# Mutating a minibinder against Elongin-B

The target is Elongin-B, a ubiquitin-like subunit of several cullin-RING ubiquitin ligases.

Target sequence: MDVFLMIRRKKLTIFTDAKDTTTVLELKKMIEGILKVPPASQMLFNKDSQLMEDETTLAEYGLTSATAKAQCPAPIGLALRKDNGEFEALDLTPYSSPPDLPDVMKSQETNGQEQMDQH

The starting design is a 91-residue minibinder: QEEFSESSPGYLVLTNEQAVEFLWFKRFAAYIAKNPKRKDKRLEKKLEKMIKNLLKLSQPEKVRYNAIKRFYLKIKEERRREREEEERRNQ

Folding the sequences together gives this model.
């Protein structure tokens, strides 16, 4: 099943999809292709800031098609190994506020939910 | 294994400001998918502009296009399922 991810480090965000059967190591290899950083120089953290283990699948961390939706991609923190061989601290720069919605959409976005199209 | 590597096209590498615009694209796509009977050319033009802006990013065009397309189509599917489930619940 497809899972949708938001991989964040400092001021960098990677939006991508994977499978719930994808291992953490396989995800690190995808990131290696994007950022040119080997998996051994990567640490990945789930939404609870728990270190994600290489041989464990995303599904085992609760990342499923029901929790990692395209509408609400699952956040994964990324920390990289520094030049001195030690890992940097996990550091995610907060997003700025999004631009205002068109008026016709604002009532449907009030709690970040968009499924309420009822009268 | 290259199935989930850079040879698997469909990702966006964004700054925080660009990520905010993509989060907006998601919300806008979900709004349009939630209201399929409401055809509003202003909203459609705004969506087209957001896609055009996302396609101007520096990473390879094919990779950006595939990411935008996958997210958009999946958002439409997710909203359709949610709507059908709500209708079934409301009879």
């Amino acid at each position: 099943m497809d899972v949708f991810l938001m991989i964040r480090r400092k001021k960098l965000t990677i939006f991508t999809d994977a499978k719930d059967t994808t291992t953490v190591l396989e995800l690190k290899k995808m990131i290696e292709g994007i950022l040119k950083v080997p998996p051994a120089s990567q640490m990945l953290f789930n939404k609870d800031s728990q270190l994600m283990e290489d041989e464990t699948t995303l599904a085992e961390y609760g990342l499923t098609s029901a929790t990692a939706k395209a509408q609400c991609p699952a956040p994964i923190g990324l920390a990289l190994r520094k030049d001195n061989g030690e890992f940097e601290a996990l550091d995610l720069t907060p997003y700025s506020s999004p631009p205002d919605l068109p008026d016709v959409m604002k009532s449907q976005e009030t709690n970040g939910q968009e499924q309420m199209d009822q009268h | 294994q290259e199935e989930f590597s850079e040879s698997s096209p469909g990702y966006l590498v964004l700054t925080n400001e660009q990520a905010v615009e993509f989060l907006w694209f998601k919300r806008f796509a979900a709004y349009i998918a939630k209201n399929p009977k409401r055809k509003d050319k202003r909203l459609e033009k705004k969506l087209e502009k957001m896609i055009k802006n996302l396609l101007k990013l520096s990473q390879p065009e094919k990779v950006r296009y595939n990411a935008i397309k996958r997210f958009y189509l999946k958002i439409k599917e997710e909203r359709r399922r949610e709507r059908e489930e709500e209708e079934r619940r409301n009879q």

The binder's short strand, around L12 and L14, pairs with the target's strand at T13 and F15. Its first helix lies across target F15 and Y95 and continues along the proline-rich stretch toward M105, where the second helix also touches. The third helix sets F71 against target F4, F15, T16 and A70, then makes polar contacts with target K69 and Q71.

All structures and effects here are computed, by comparing predicted interfaces, and none is measured. Each variant is judged against the parent sequence, the best design up to that point.

## 1. N16->D/W24->M/K26->L

Together, these first-helix mutations are predicted to strengthen binding. D16 trades hydrogen bonds to the target backbone at T93 and P94 for a salt bridge with target R8. M24 keeps only P99 of the target stretch that tryptophan covered, while L26 still rests on target Q71 and P73 but loses a hydrogen bond. The new charge pair is a plausible contributor, though its effect is not isolated. This variant becomes the parent sequence.

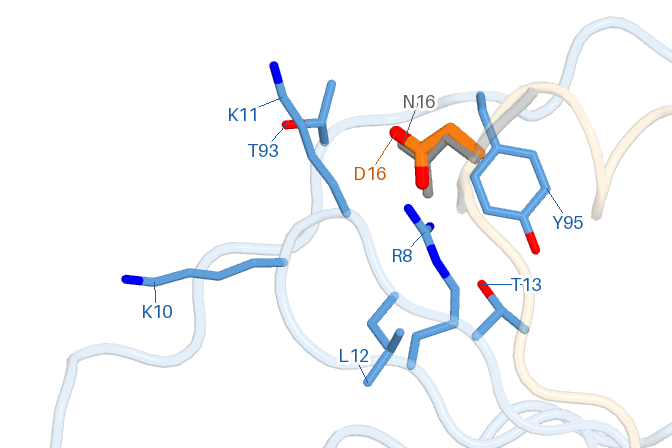
N16->D near target R8, K11 and Y95, with the old side chain gray, the new one orange and target residues blue. Each close-up shows one of several predicted models, with close polar atoms joined by dashes; the text goes by what most predictions agree on, which may be fewer bonds.

## 2. L12->F/E78->R/R81->M

The modelled interface deteriorates sharply. Binder E78 hydrogen-bonded to target Q71 and the backbone of A70 and Q71. Arginine loses those bonds and brings a positive charge beside target K69, whose salt bridge to binder E82 disappears. That repulsion probably outweighs F12's added packing on target F15. Position 81 hardly reaches the target either way.

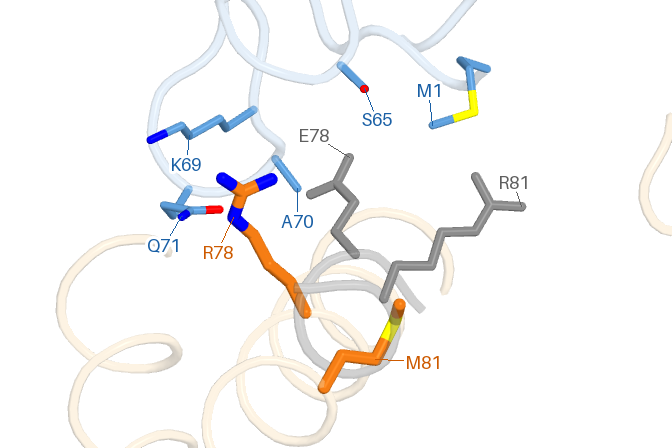
E78->R and R81->M with target M1, K69, A70 and Q71.

## 3. F71->M

This single mutation is predicted to weaken binding greatly. The phenylalanine touched target F4, F15, T16, A70 and P73, whereas methionine reaches only F4 and A70. A flexible chain, though hydrophobic, apparently cannot fill the site as the flat ring does.

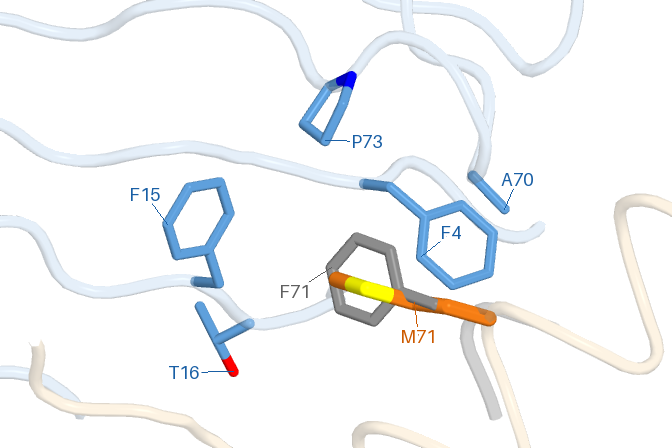
F71->M among target F4, F15, T16, A70 and P73.

## 4. L14->Y/A19->L

Predicted binding is much weaker. Y14 preserves the strand pairing and the contact with target F15. L19 adds target M6 to alanine's contacts, but binder V20 leaves target Y95 and binder L23 leaves M6. Extra bulk may be displacing the first helix, though either mutation could be responsible.

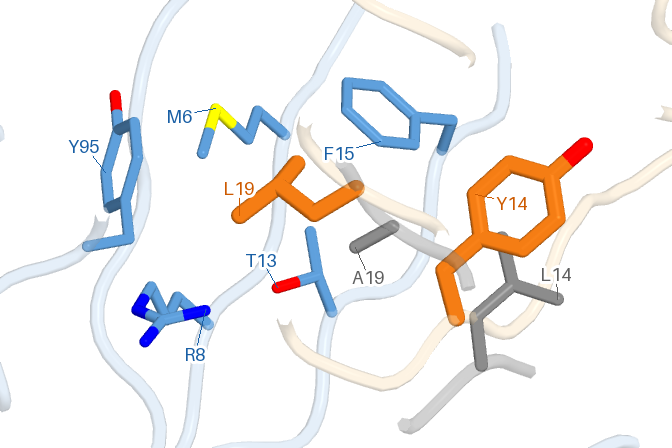
A19->L and L14->Y beside target M6, T13, F15 and Y95.

## 5. F4->Y/R42->V/F71->Y

The combination is predicted to destabilize the complex. Binder positions 4 and 42 have little or no target contact, so suspicion falls on 71. Tyrosine hydrogen-bonds to the backbone of target T16 but no longer packs against F15, T16 or P73. Accommodating the hydroxyl may pull the ring out of place.

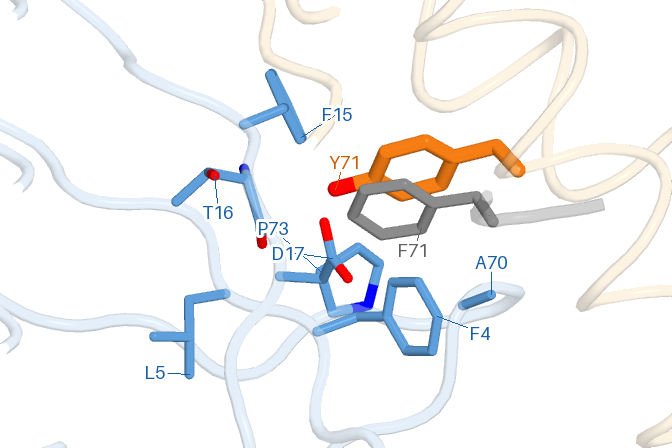
F71->Y with target F4, F15, T16 and A70.

## 6. G10->A

The modelled interface improves. Glycine, in the loop before the binder's strand, only grazed target residues 15 to 17, while alanine makes a backbone hydrogen bond to T16. The methyl group likely restricts the loop to a shape that suits this bond. A10 joins the parent sequence.

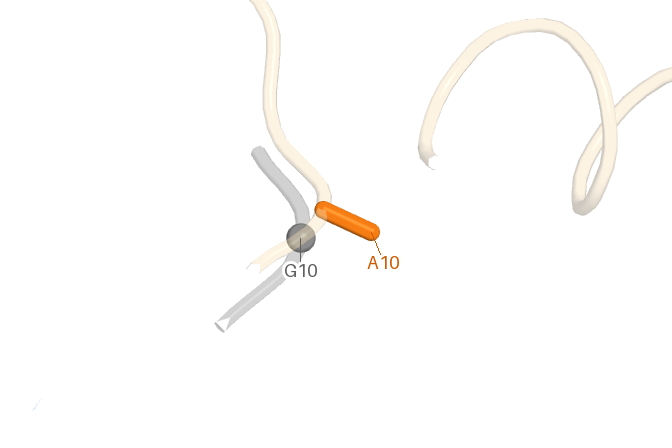
G10->A, with no target residue near enough to be drawn.

## 7. L12->V/D16->E

Predicted binding is weaker with this pair. V12 keeps its backbone bond to target F15 and adds packing there. E16 retains the acidic charge but loses the salt bridge to target R8 and the packing on K11. This variant alone cannot tell us which mutation matters.

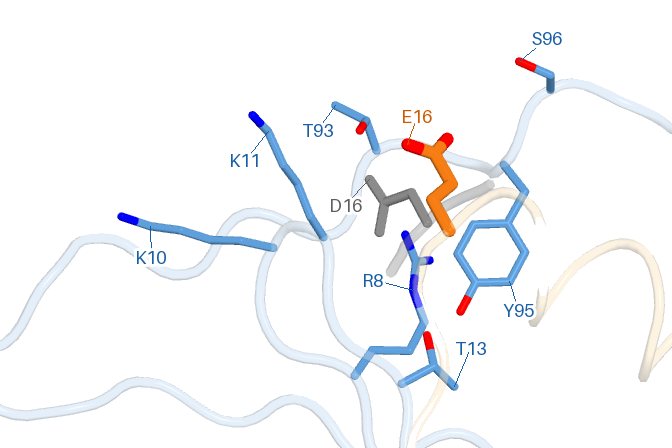
D16->E near target R8, K11 and Y95.

## 8. V20->I/I75->T/E78->D

Here the modelled interface deteriorates. I20 extends beyond target Y95 to S96 and P98, but T75 lets go of target A70, and D78 loses glutamate's hydrogen bonds to A70 and Q71. Aspartate seems too short to reach that loop, and the third helix's losses probably outweigh the gain at 20.

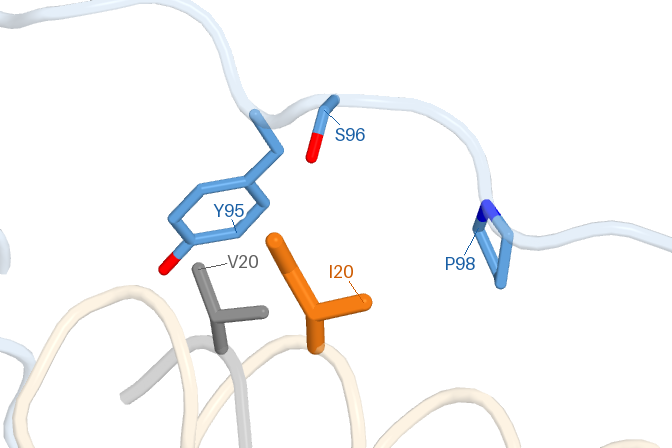
V20->I against target Y95, S96 and P98.

## 9. L14->M/R70->W

These mutations are predicted to weaken binding. M14 makes the same contacts as leucine. W70 replaces the salt bridge to target D17 with a hydrogen bond, and binder K74 slips off target A70. Losing the charge pair is the more evident explanation, but it is not tested separately.

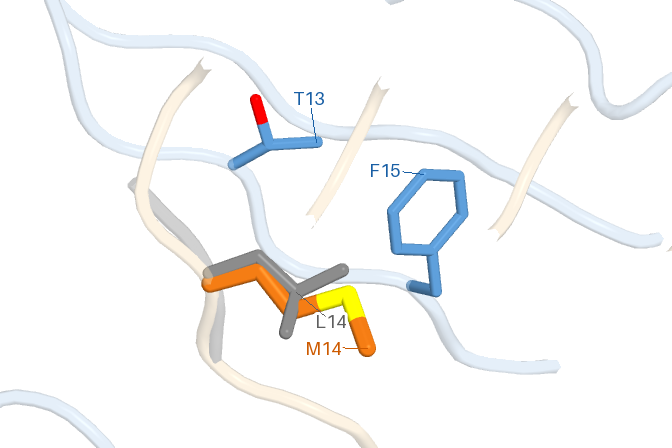
L14->M beside target T13 and F15.

## 10. Y11->G/F22->V

Predicted binding is far weaker. Binder Y11 rested on target I34, which glycine scarcely reaches, and V22 offers target F15 a smaller surface than phenylalanine did. Binder E78 also loses its hold on target K69 and A70. Lost packing and a looser loop could both contribute.

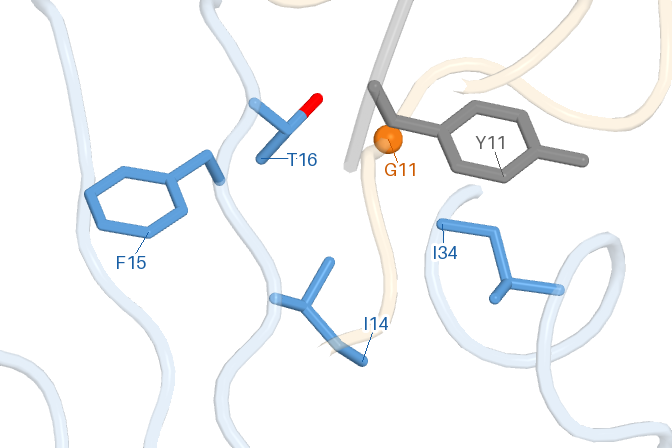
Y11->G near target I14, F15, T16 and I34.

## 11. F71->A

The mutation is predicted to destabilize the complex severely. Alanine keeps only the contact with target F15, and the whole binder shifts: its L14 and A19 leave F15, and its D16 loses a backbone bond to target K11. The ring at 71 thus appears to position the binder as well as fill space.

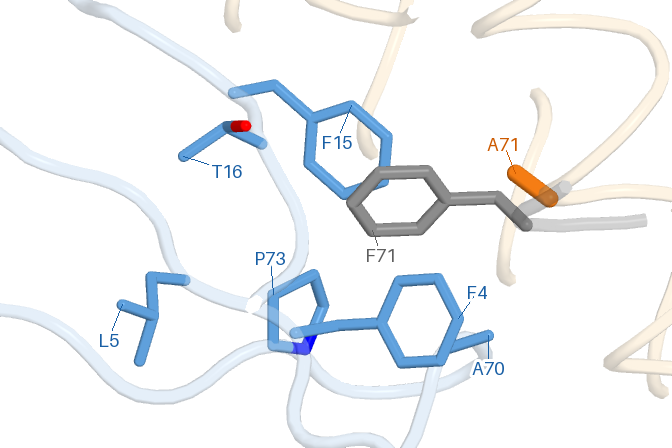
F71->A with target F4, F15, T16, A70 and P73.

## 12. F28->V/R79->K

This pair is predicted to strengthen binding. V28 keeps phenylalanine's contacts with target P102 and M105, while binder L43 and K46 now reach P102 and binder M24 reaches L101. The smaller side chain may let this end of the target settle closer. K79 also hydrogen-bonds to target Q71, which arginine only brushed. Either could account for the gain, and both enter the parent sequence.

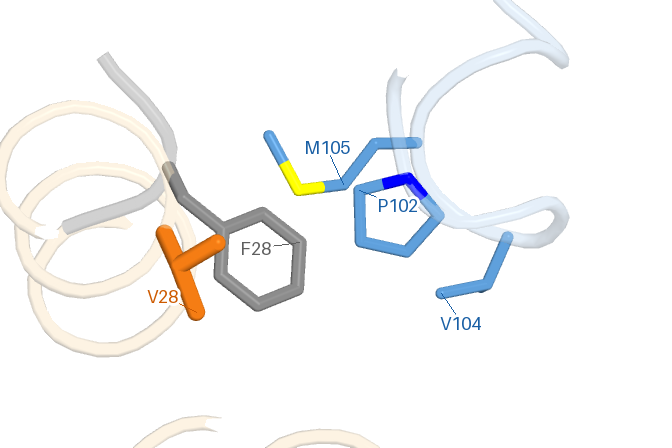
F28->V against target P102, V104 and M105.

## 13. D16->E

Predicted binding is essentially unchanged, so the parent sequence keeps D16. Glutamate again gives up the salt bridge with target R8, but now hydrogen-bonds to target S96, which may compensate. That bridge therefore looks replaceable, casting some suspicion on L12->V in variant 7.

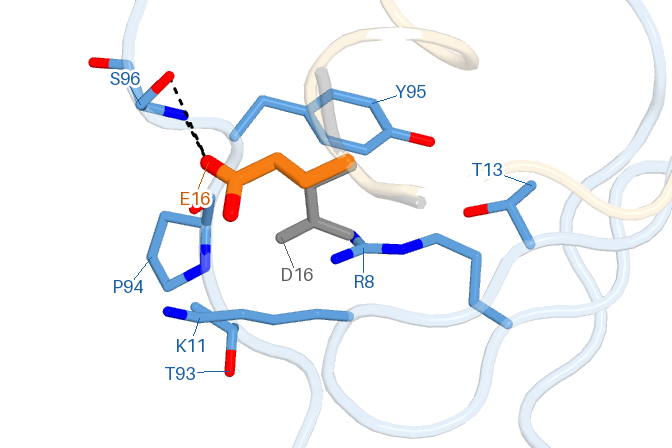
D16->E among target R8, K11, Y95 and S96.

## 14. F71->W

The modelled interface deteriorates. Tryptophan keeps all of phenylalanine's partners and adds target P73, yet binder A10 loses its backbone bond to target T16. The larger ring may crowd the site. Given the methionine, tyrosine and alanine variants, the fit seems to depend on shape as well as hydrophobicity.

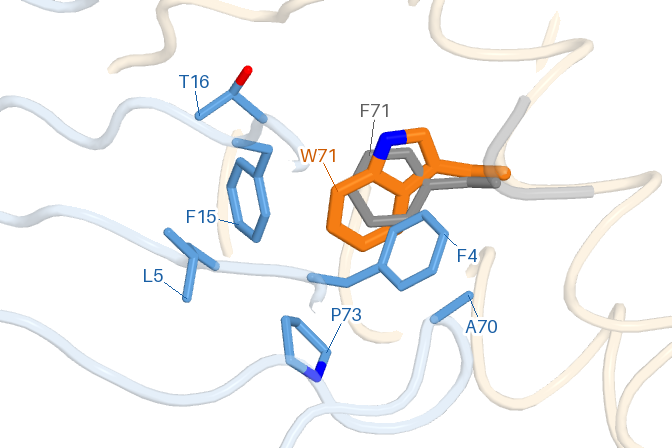
F71->W among target F4, F15, T16, A70 and P73.

## 15. L14->W/E82->L

These mutations are predicted to weaken binding substantially. W14 gains no partners over leucine. L82 abandons the salt bridge to target K69 and the hydrogen bond to Q71, and binder E78 also comes away from K69 and A70. The third helix's polar attachment appears to loosen, though tryptophan's bulk may contribute.

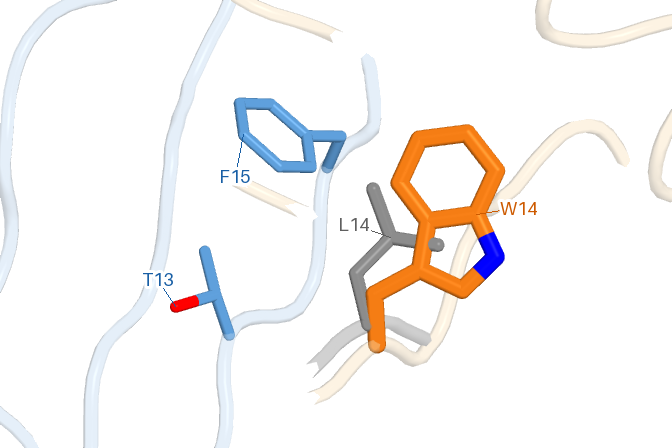
L14->W beside target T13 and F15.

## 16. L12->V/D16->E/K46->H

The complex is predicted to be less stable. V12 and E16 behave as in variant 7, with no compensating bond to target S96. H46 adds target V104, while binder L43 loses P102. Since E16 alone is neutral, V12 is a recurring suspect, but its own contacts do not explain the loss.

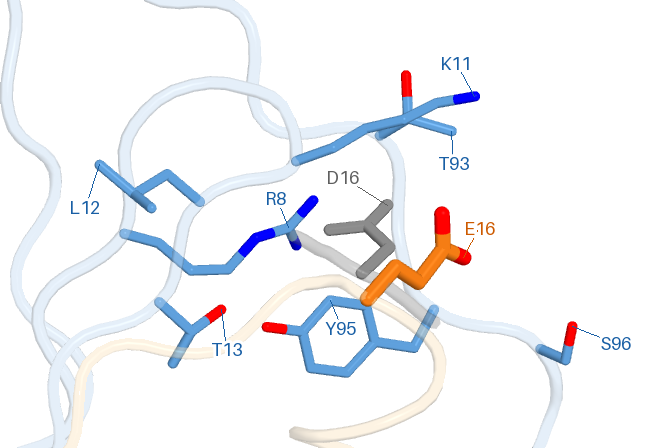
D16->E near target R8, K11, Y95 and S96.

## The final design

The best design is variant 12, which carries G10->A/N16->D/W24->M/K26->L/F28->V/R79->K. Its predicted binding is much stronger than the starting design's, and its interface is modelled with confidence.

Final sequence: QEEFSESSPAYLVLTDEQAVEFLMFLRVAAYIAKNPKRKDKRLEKKLEKMIKNLLKLSQPEKVRYNAIKRFYLKIKEEKRREREEEERRNQ

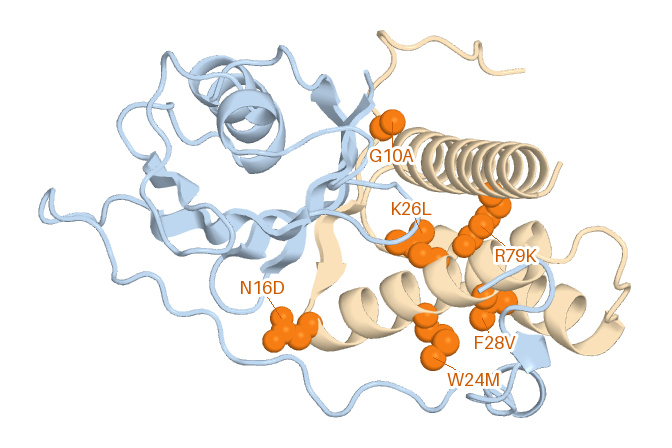
The final complex, with the target pale blue, the binder pale orange and the mutated side chains as orange spheres.

## What Elongin-B wants from a binder

The predictions favor a strand paired with target T13 and F15, led in by alanine rather than glycine at binder position 10, and surrounded by well-fitted hydrophobic side chains. The clearest requirement is phenylalanine at 71, against target F4, F15, T16 and A70. Smaller and larger replacements both do worse. The models also favor keeping binder Y11, L12, L14, A19 and F22, although these are only ever changed alongside other positions. Toward target residues 99 to 105, the moderately sized M24 and V28 serve in place of aromatics.

Around this core, the predictions favor complementary polar groups: either acid at binder position 16, R70 opposite target D17, and the long acids E78 and E82, with K79, at the target's K69 to Q71 loop. They argue against a positive charge or shorter acid at 78, a hydrophobic residue at 82, and added bulk at 14 and 19, even where a larger side chain touches more of the target.